# A minibinder against the ABC transporter ATP-binding protein YvcR

The binder covers a surface of YvcR, from Bacillota, made of β-strands, neighbouring helices and their connecting loops. This surface offers backbone groups for hydrogen bonding and a mixture of nonpolar and charged side chains. All structures and binding outcomes described here come from computation, and none has been measured.

The target sequence, possibly a single domain: MTEILKVTGLSKVYSGKVTTRALTDIQLTIHKGEFVGVMGPSGSGKTTLLNMVSTIDTPSSGDVLINGHNPHLLKKKDLAAFRRRELGFVFQDFNLLDTLTVAENIVLPLTLDRQKLSDIEQKLAQVAERLGITDILNKRTYEISGGQRQRAAIARAIIPGPSLLLADEPTGALIRILHASLWKP

The 67-residue starting binder: QNDLTEEDLFRFLFNGATLTLLPSGRVIYRNGRTGEELAERKPTSVQIVYDEDDRILFIIATFRLAQ

Predicted structure:
């Protein structure tokens, strides 16, 4: 089975007035075709794990491999490109930009990646149809329902075809690590 | 059948699903806003993550997606 994510010996320590070991020696492997749910109370270290996997923060020790490569070793520019192409994010507050249309929000990672307009248009049409939002693409985010905003955020997360889809729930209930292999052949 | 479908994943994402581990080892997915049960599935594996004092930090459950 193809490994998408492999976390080996992952530890994270935060230094301050008191040293806090947020994660200790975590092992986690996610294969293509798997979904992983992370369950625990708010403040339990779930977000710390998500931050390490998403490359927002750096492990104190151990390795994070995505498709066999450690993204934490990438330079800043290459890391930003990696996030755009290989990671999809679904935030609980959706984090759509009110100055953009729904279409512009969805295609933003492809536009930043400088993909050809014809490719962007084809991918947008496909994901919009799949999520049932074709008819709202020209609307502003404040002109659509909460459910439609959520679908737009999901569309933005999956349109690049990421290897790994990450969802965070800020209400403190659960954090989920999702695998998005369904979008790639 | 306990595999998740692609439609299940979108439904869970769309509803901000929360997970509850039952004593039976099964996991309930609930709508994060309403608490409505969306699905119940048996994970293929469960991993418990502990802190330095052997207290449970969080639980990782793995599920298979249907092909």
């Amino acid at each position: 089975m193809t490994e998408i994510l492999k976390v080996t010996g992952l530890s994270k320590v935060y230094s301050g007035k008191v040293t806090t070991r947020a994660l200790t020696d975590i092992q986690l492997t996610i294969h293509k075709g798997e979904f992983v749910g992370v369950m625990g109370p708010s403040g339990s270290g779930k977000t710390t794990l998500l931050n390490m996997v998403s490359t927002i923060d750096t492990p104190s020790s151990g390795d994070v491999l995505i498709n066999g490569h450690n993204p934490h070793l990438l330079k800043k520019k290459d890391l930003a490109a990696f996030r755009r192409r290989e990671l999809g994010f679904v935030f609980q507050d959706f984090n759509l930009l009110d100055t953009l249309t729904v279409a512009e929000n969805i295609v933003l990672p492809l536009t930043l990646d400088r993909q050809k307009l014809s490719d962007i248009e084809q991918k947008l049409a496909q994901v919009a149809e799949r999520l049932g939002i074709t008819d709202i693409l020209n609307k502003r985010t404040y002109e659509i329902s909460g459910g439609q905003r959520q679908r737009a955020a999901i569309a933005r997360a999956i349109i690049p075809g990421p290897s790994l889809l990450l969802a965070d729930e800020p209400t403190g209930a659960l954090i989920r690590i999702l695998h998005a292999s369904l979008w790639k052949p | 059948q306990n595999d998740l479908t692609e439609e299940d994943l979108f439904r869970f994402l769309f509803n901000g699903a929360t997970l509850t581990l039952l004593p039976s080892g099964r996991v309930i997915y609930r709508n994060g806003r309403t608490g409505e049960e969306l699905a119940e599935r048996k994970p293929t594996s469960v991993q418990i993550v502990y802190d330095e004092d052997d207290r449970i930090l969080f639980i990782i459950a793995t599920f298979r997606l249907a092909q």

Edits always refer to the binder. Each mutant is made from, and compared with, the running best, initially the starting design.

## p.Gln47Glu + p.Leu57Ala

Binder Gln47, in strand 4, hydrogen-bonds to the backbone of target Gln27, while Leu57, in strand 5, bonds through its own backbone to target Ser44. Computed binding holds level, so neither edit is kept. Glu47 has no steady partner, but Ala57 retains its bond, as expected for a main-chain contact.

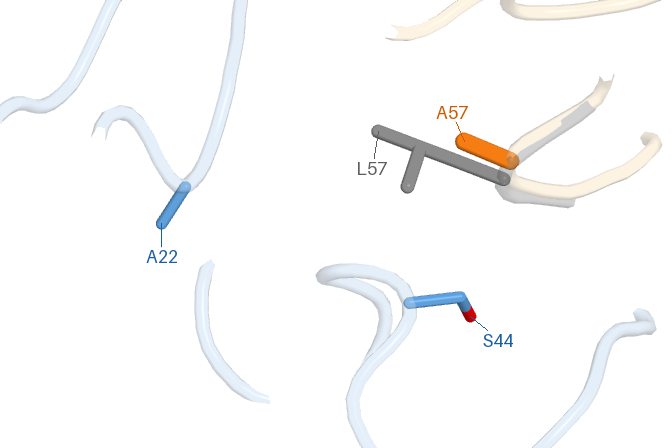
p.Leu57Ala near target Ala22 and Ser44, with the old side chain gray, the new one orange and target residues blue. Here and below, any dashes link polar atoms that lie close in one sampled model; the description keeps to bonds found in a majority of the models.

## p.Arg64Gln

Arg64, in binder strand 5, only grazes target Gly33. The mutant is about equal by the score and is set aside. Gln64 hydrogen-bonds to the Gly33 backbone, perhaps gaining little because the bond merely replaces one to water.

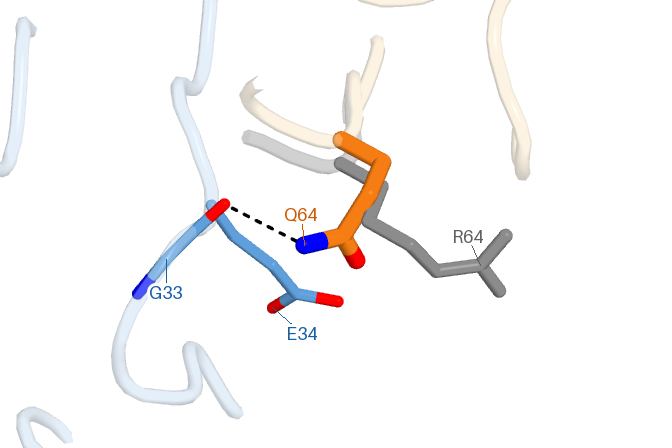
p.Arg64Gln beside target Gly33 and Glu34.

## p.Thr62Leu

In the same strand, binder Thr62 rests against target Glu34 and Val36. The modelled interaction hardly changes, and threonine stays. Leu62 keeps only Val36, while binder Phe14 stops packing against target Gln150. The lost contacts apparently matter little here.

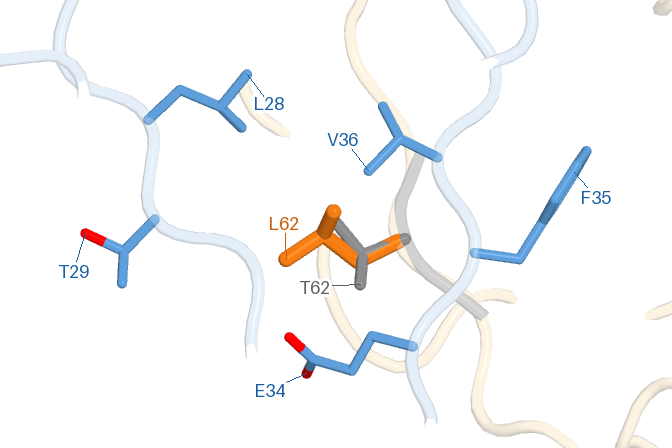
p.Thr62Leu with target Leu28, Glu34 and Val36.

## p.Leu9Asn

Leu9, in binder helix 1, lies against target Phe35. Computed binding goes down, and the edit is dropped. Asn9 finds no stable contact and the pose shifts. Binder Leu4 leaves Phe35, Glu6 loses its salt bridge to target Arg130, and Phe14 loses its backbone bond to target Gln150. A polar amide probably cannot anchor the helix on this aromatic ring.

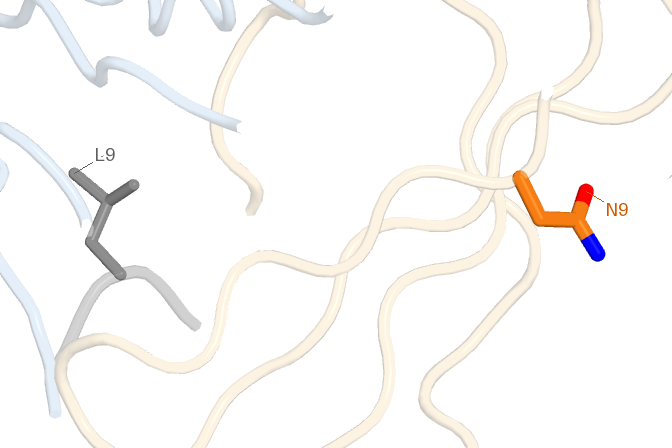
p.Leu9Asn, with the old binder overlaid on the new pose and no target residue near enough to draw.

## p.Thr18Gln

Thr18, in binder strand 1, brushes target Leu174 and Arg176. The edit is expected to make little difference and is not retained. Gln18 has no lasting contact, and binder Ala17 loses its backbone bond to Arg176, suggesting that this bond is dispensable.

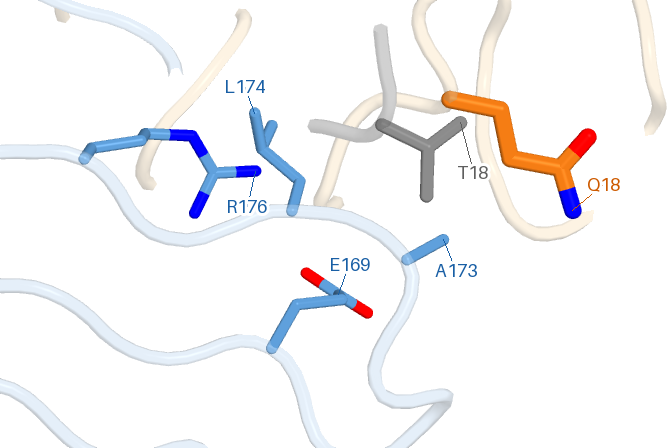
p.Thr18Gln near target Leu174 and Arg176.

## p.Ala17Lys + p.Phe63Trp

Binder Ala17 makes that backbone bond to target Arg176, and Phe63, in strand 5, both pairs backbones with target Phe35 and packs against it. Computed binding is much the same, so the running best stands. Lys17 only skims target Glu169, and binder Leu65 leaves target Leu182. Trp63 preserves both kinds of contact, so another aromatic ring seems acceptable.

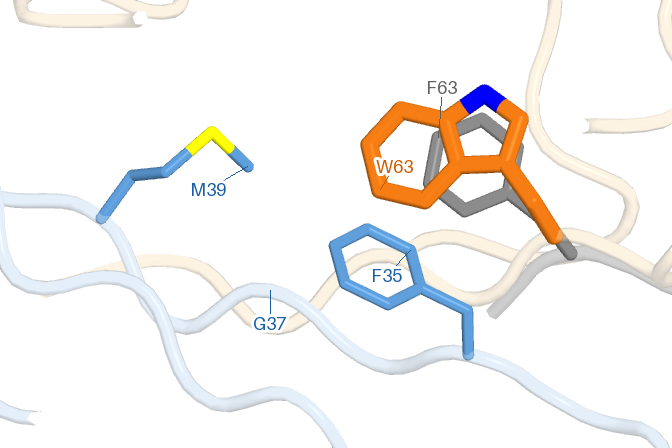
p.Phe63Trp with target Phe35, Gly37 and Met39.

## p.Phe14Ile

Phe14, in binder helix 1, packs against target Gln150 and Ile154 and bonds to Gln150 through its backbone. The modelled interface improves, and this mutant becomes the running best.

Ile14 packs against target Arg151 instead. Binder Phe10 and Leu13 gain contacts with target Arg130 and Leu165, respectively, although binder Ile59 loses its packing against target Met39. The smaller, branched side chain may let the helix settle more snugly.

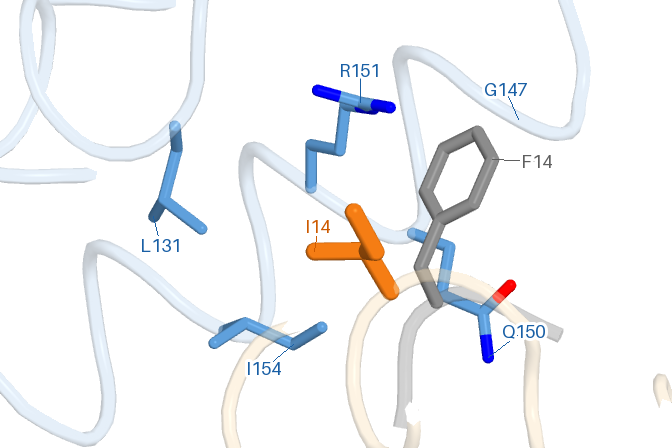
p.Phe14Ile among target Leu131, Gln150, Arg151 and Ile154.

## p.Gly16Arg

Gly16, in the binder loop after helix 1, scarcely reaches target Gln150 and Glu169. Computed binding goes up, and the edit is carried forward. Arg16 packs against both, forms a salt bridge with Glu169 and hydrogen-bonds to the backbone of target Gln92. Its long, positively charged side chain probably spans a polar gap that glycine leaves empty.

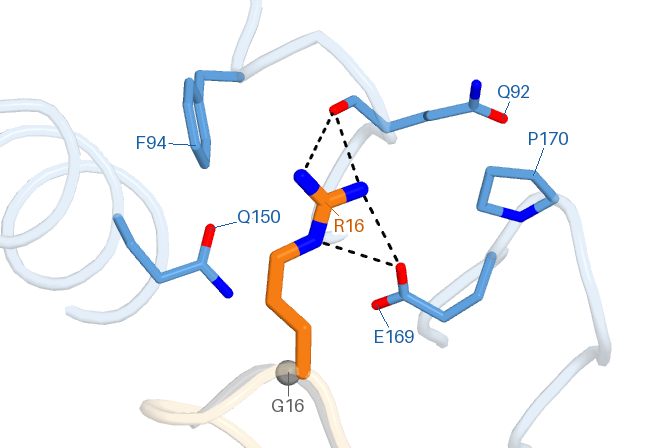
p.Gly16Arg with target Gln92, Gln150 and Glu169.

## p.Val27Arg

Val27, in binder strand 2, touches target Met39. The mutant is far inferior by the score and is discarded. It cannot be placed reliably on the target, so there are no new contacts to interpret. Plausibly, a bulky charged group does not fit this nonpolar site or disturbs the binder's fold.

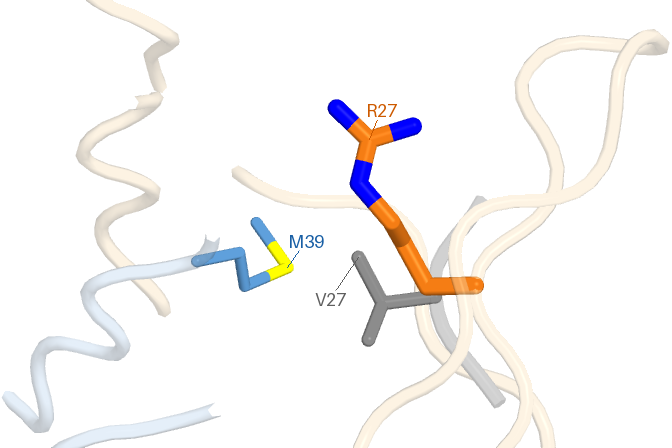
p.Val27Arg beside target Met39.

## p.Glu6Tyr + p.Phe63Arg

Binder Glu6, in helix 1, now rests on target Leu182, and binder Phe63 packs and pairs backbones with target Phe35. The modelled interaction gets weaker, and both edits are dropped.

Tyr6 still meets Leu182. Arg63 keeps the backbone pairing but loses the packing, and binder Leu4 also leaves Phe35, though binder Phe12 gains contact there. Since tryptophan is tolerated at 63, losing the aromatic ring is a likely cause, but the edits are not tested separately.

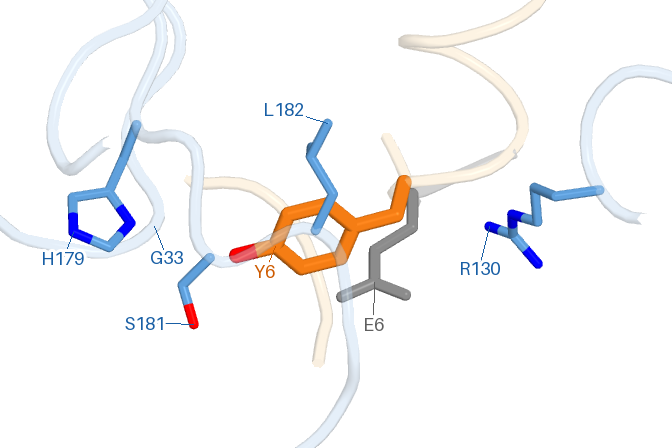
p.Glu6Tyr near target Arg130 and Leu182.

## p.Arg16Thr

Binder Arg16 engages target Gln92, Gln150 and Glu169. Threonine is expected to hurt, so arginine remains. Thr16 hydrogen-bonds to Gln150 but gives up the other partners, probably because it is too short to reach them and carries no charge.

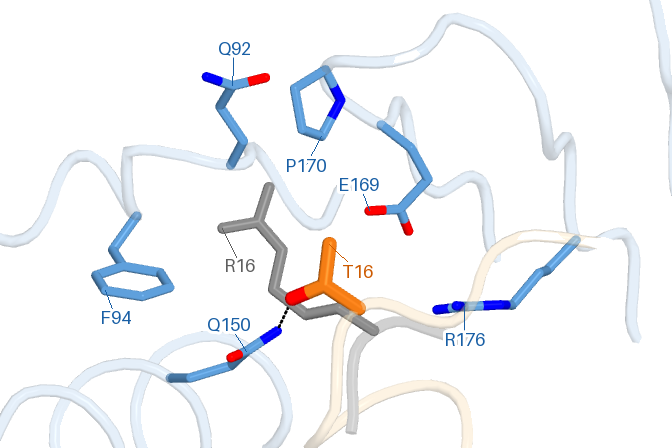
p.Arg16Thr with target Gln92, Gln150 and Glu169.

## p.Leu13Pro

Leu13, in binder helix 1, nestles against target Ile154 and Leu165 and makes a backbone bond to target Gln150. Computed binding goes down sharply, and leucine stays.

Pro13 only grazes target Gln150 and Arg176. Neighbouring contacts rearrange: binder Phe10 loses target Arg130 and Ile158, and binder Ile14 trades target Arg151 for Val90 and Gln150. Proline lacks the amide hydrogen that a helix uses, so it probably distorts the helix as well as removing a nonpolar anchor.

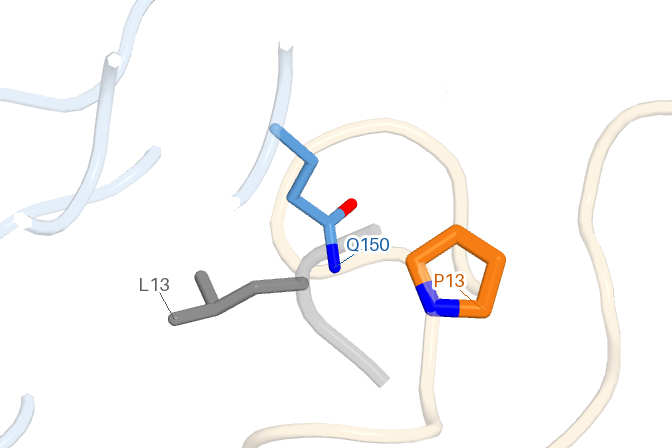
p.Leu13Pro near target Gln150, with the old binder overlaid on the new pose.

## p.Leu19Met

Leu19, in binder strand 1, sits against target Gly37 and Met39. The modelled interface is about as good with methionine, and the running best is unchanged. Met19 adds target Phe35, Leu174 and Arg176 to its partners, while binder Arg16 loses its salt bridge to target Glu169. The gains and losses may cancel, or each may be small.

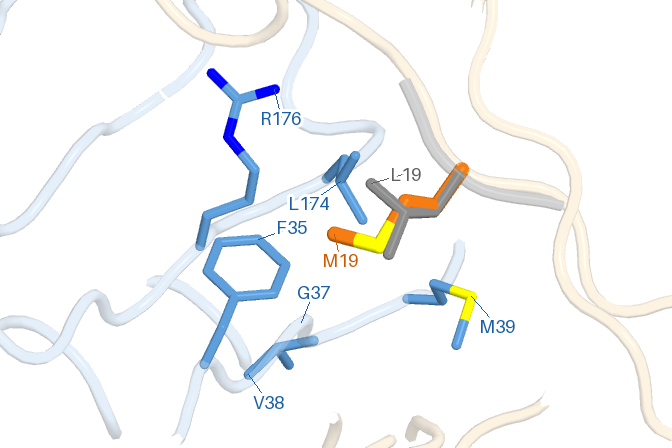
p.Leu19Met among target Phe35, Gly37, Met39, Leu174 and Arg176.

## p.Leu57Gln + p.Leu65Ile

Binder Leu57 makes a backbone bond to target Ser44. Binder Leu65, just beyond strand 5, touches target Gly33 and pairs backbones with it. The mutant is superior by the score, and both edits join the running best.

Gln57 hydrogen-bonds to the backbones of target Ala22 and Ser44, whereas alanine there reaches only Ser44. Ile65 keeps the Gly33 contacts and adds packing against target Glu34 and Phe35. The pair may secure both ends of the strand, but neither edit can be credited alone.

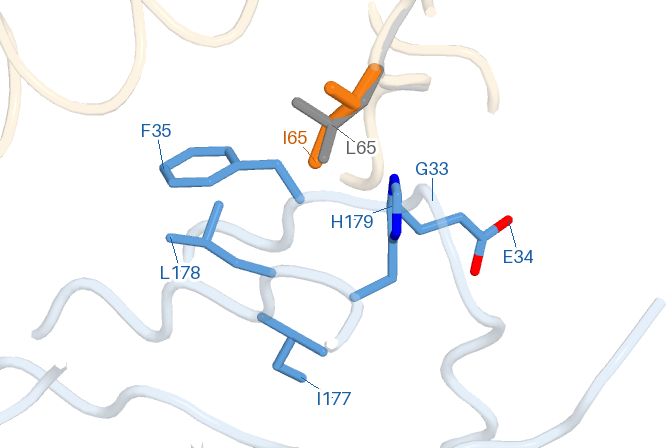
p.Leu65Ile beside target Gly33, Glu34 and Phe35.

## p.Ala61Phe + p.Gln67Leu

Ala61, in binder strand 5, pairs backbones with target Gly37, and the binder's terminal Gln67 has no steady partner. The modelled interface deteriorates, so neither edit is kept.

Phe61 retains the pairing and reaches target Met39, and Leu67 meets target Leu182. However, binder Leu19 loses Met39, and binder Arg16 stops packing against target Glu169. The large ring may crowd out Leu19, though an effect of Leu67 cannot be excluded.

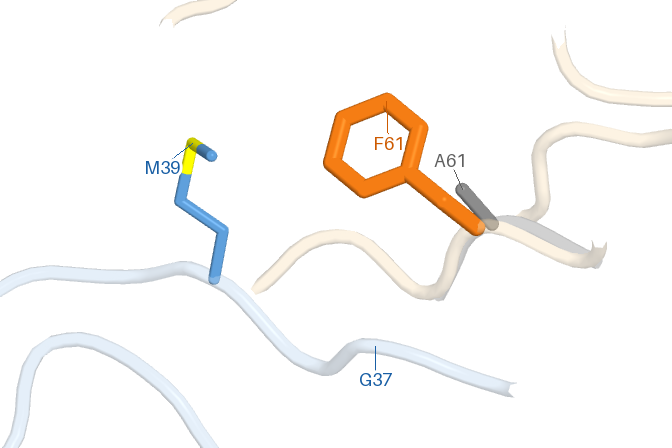
p.Ala61Phe with target Gly37 and Met39.

## p.Leu9Val + p.Tyr29Phe

Binder Leu9 now contacts target Phe35 and Leu178, and Tyr29, in binder strand 2, also meets Phe35. The modelled interaction gets stronger, making this the running best.

Val9 packs against target Phe35 and Ile177, Phe29 keeps Phe35, and binder Phe12 joins them, while binder Val49 leaves target Ile26. Unlike asparagine, valine keeps position 9 nonpolar, and phenylalanine removes a hydroxyl at 29. A better-fitting hydrophobic cluster is plausible, with each edit's share unknown.

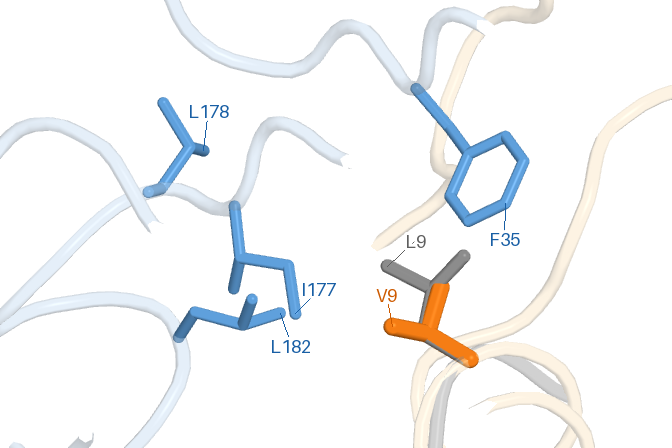
p.Leu9Val near target Phe35, Ile177 and Leu178.

## p.Arg16Lys

Binder Arg16 packs against target Gln92, Gln150 and Glu169, bonding to the Gln92 backbone and forming a salt bridge with Glu169. Computed binding barely moves, and arginine is retained. Lys16 keeps the backbone bond and the packing against Gln150 and Glu169, but not the salt bridge. Binder Glu7 also loses its bridge to target Arg130. Together with glycine and threonine, this suggests that a long, positive hydrogen-bond donor matters more than that particular ion pair.

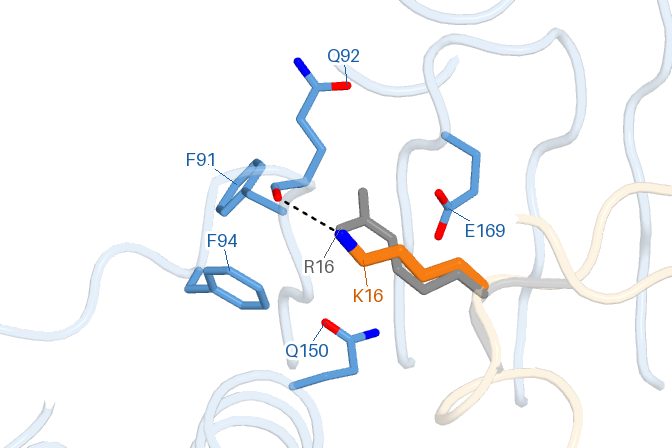
p.Arg16Lys with target Gln92, Gln150 and Glu169.

## What this target wants from a binder

The overall best carries p.Leu9Val + p.Phe14Ile + p.Gly16Arg + p.Tyr29Phe + p.Leu57Gln + p.Leu65Ile. It is far superior to the start by the score, and its interface is predicted with confidence.

Its sequence: QNDLTEEDVFRFLINRATLTLLPSGRVIFRNGRTGEELAERKPTSVQIVYDEDDRIQFIIATFRIAQ

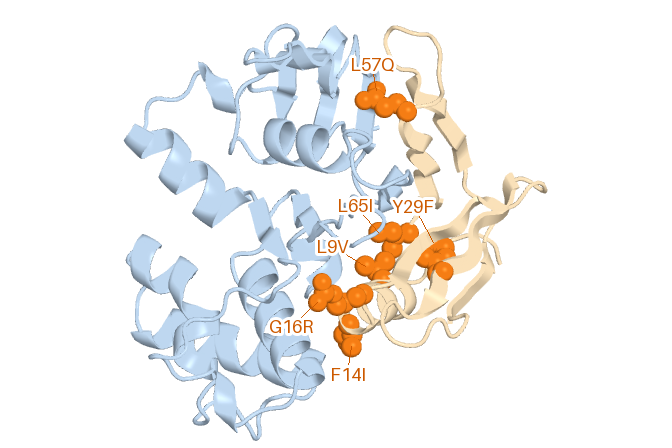
The final complex, with the target pale blue, the binder pale orange and side chains that differ from the start as orange spheres.

The predictions favor a binder whose backbone at positions 59, 61, 63 and 65 pairs with target Met39, Gly37, Phe35 and Gly33. Along this strand, they favor glutamine at 57 together with isoleucine at 65, an aromatic ring at 63 and, tentatively, a small residue at 61.

Nonpolar binder residues at 9 and 29 suit target Phe35, while leucine at 13 and isoleucine at 14 suit the patch around target Ile154. At binder position 16, the preference is for arginine or lysine reaching target Gln92 and Glu169.

The predictions argue against asparagine at 9, proline at 13, a short residue at 16 and arginine at 27. Extra contacts alone, as at 19 or 64, do not ensure stronger computed binding.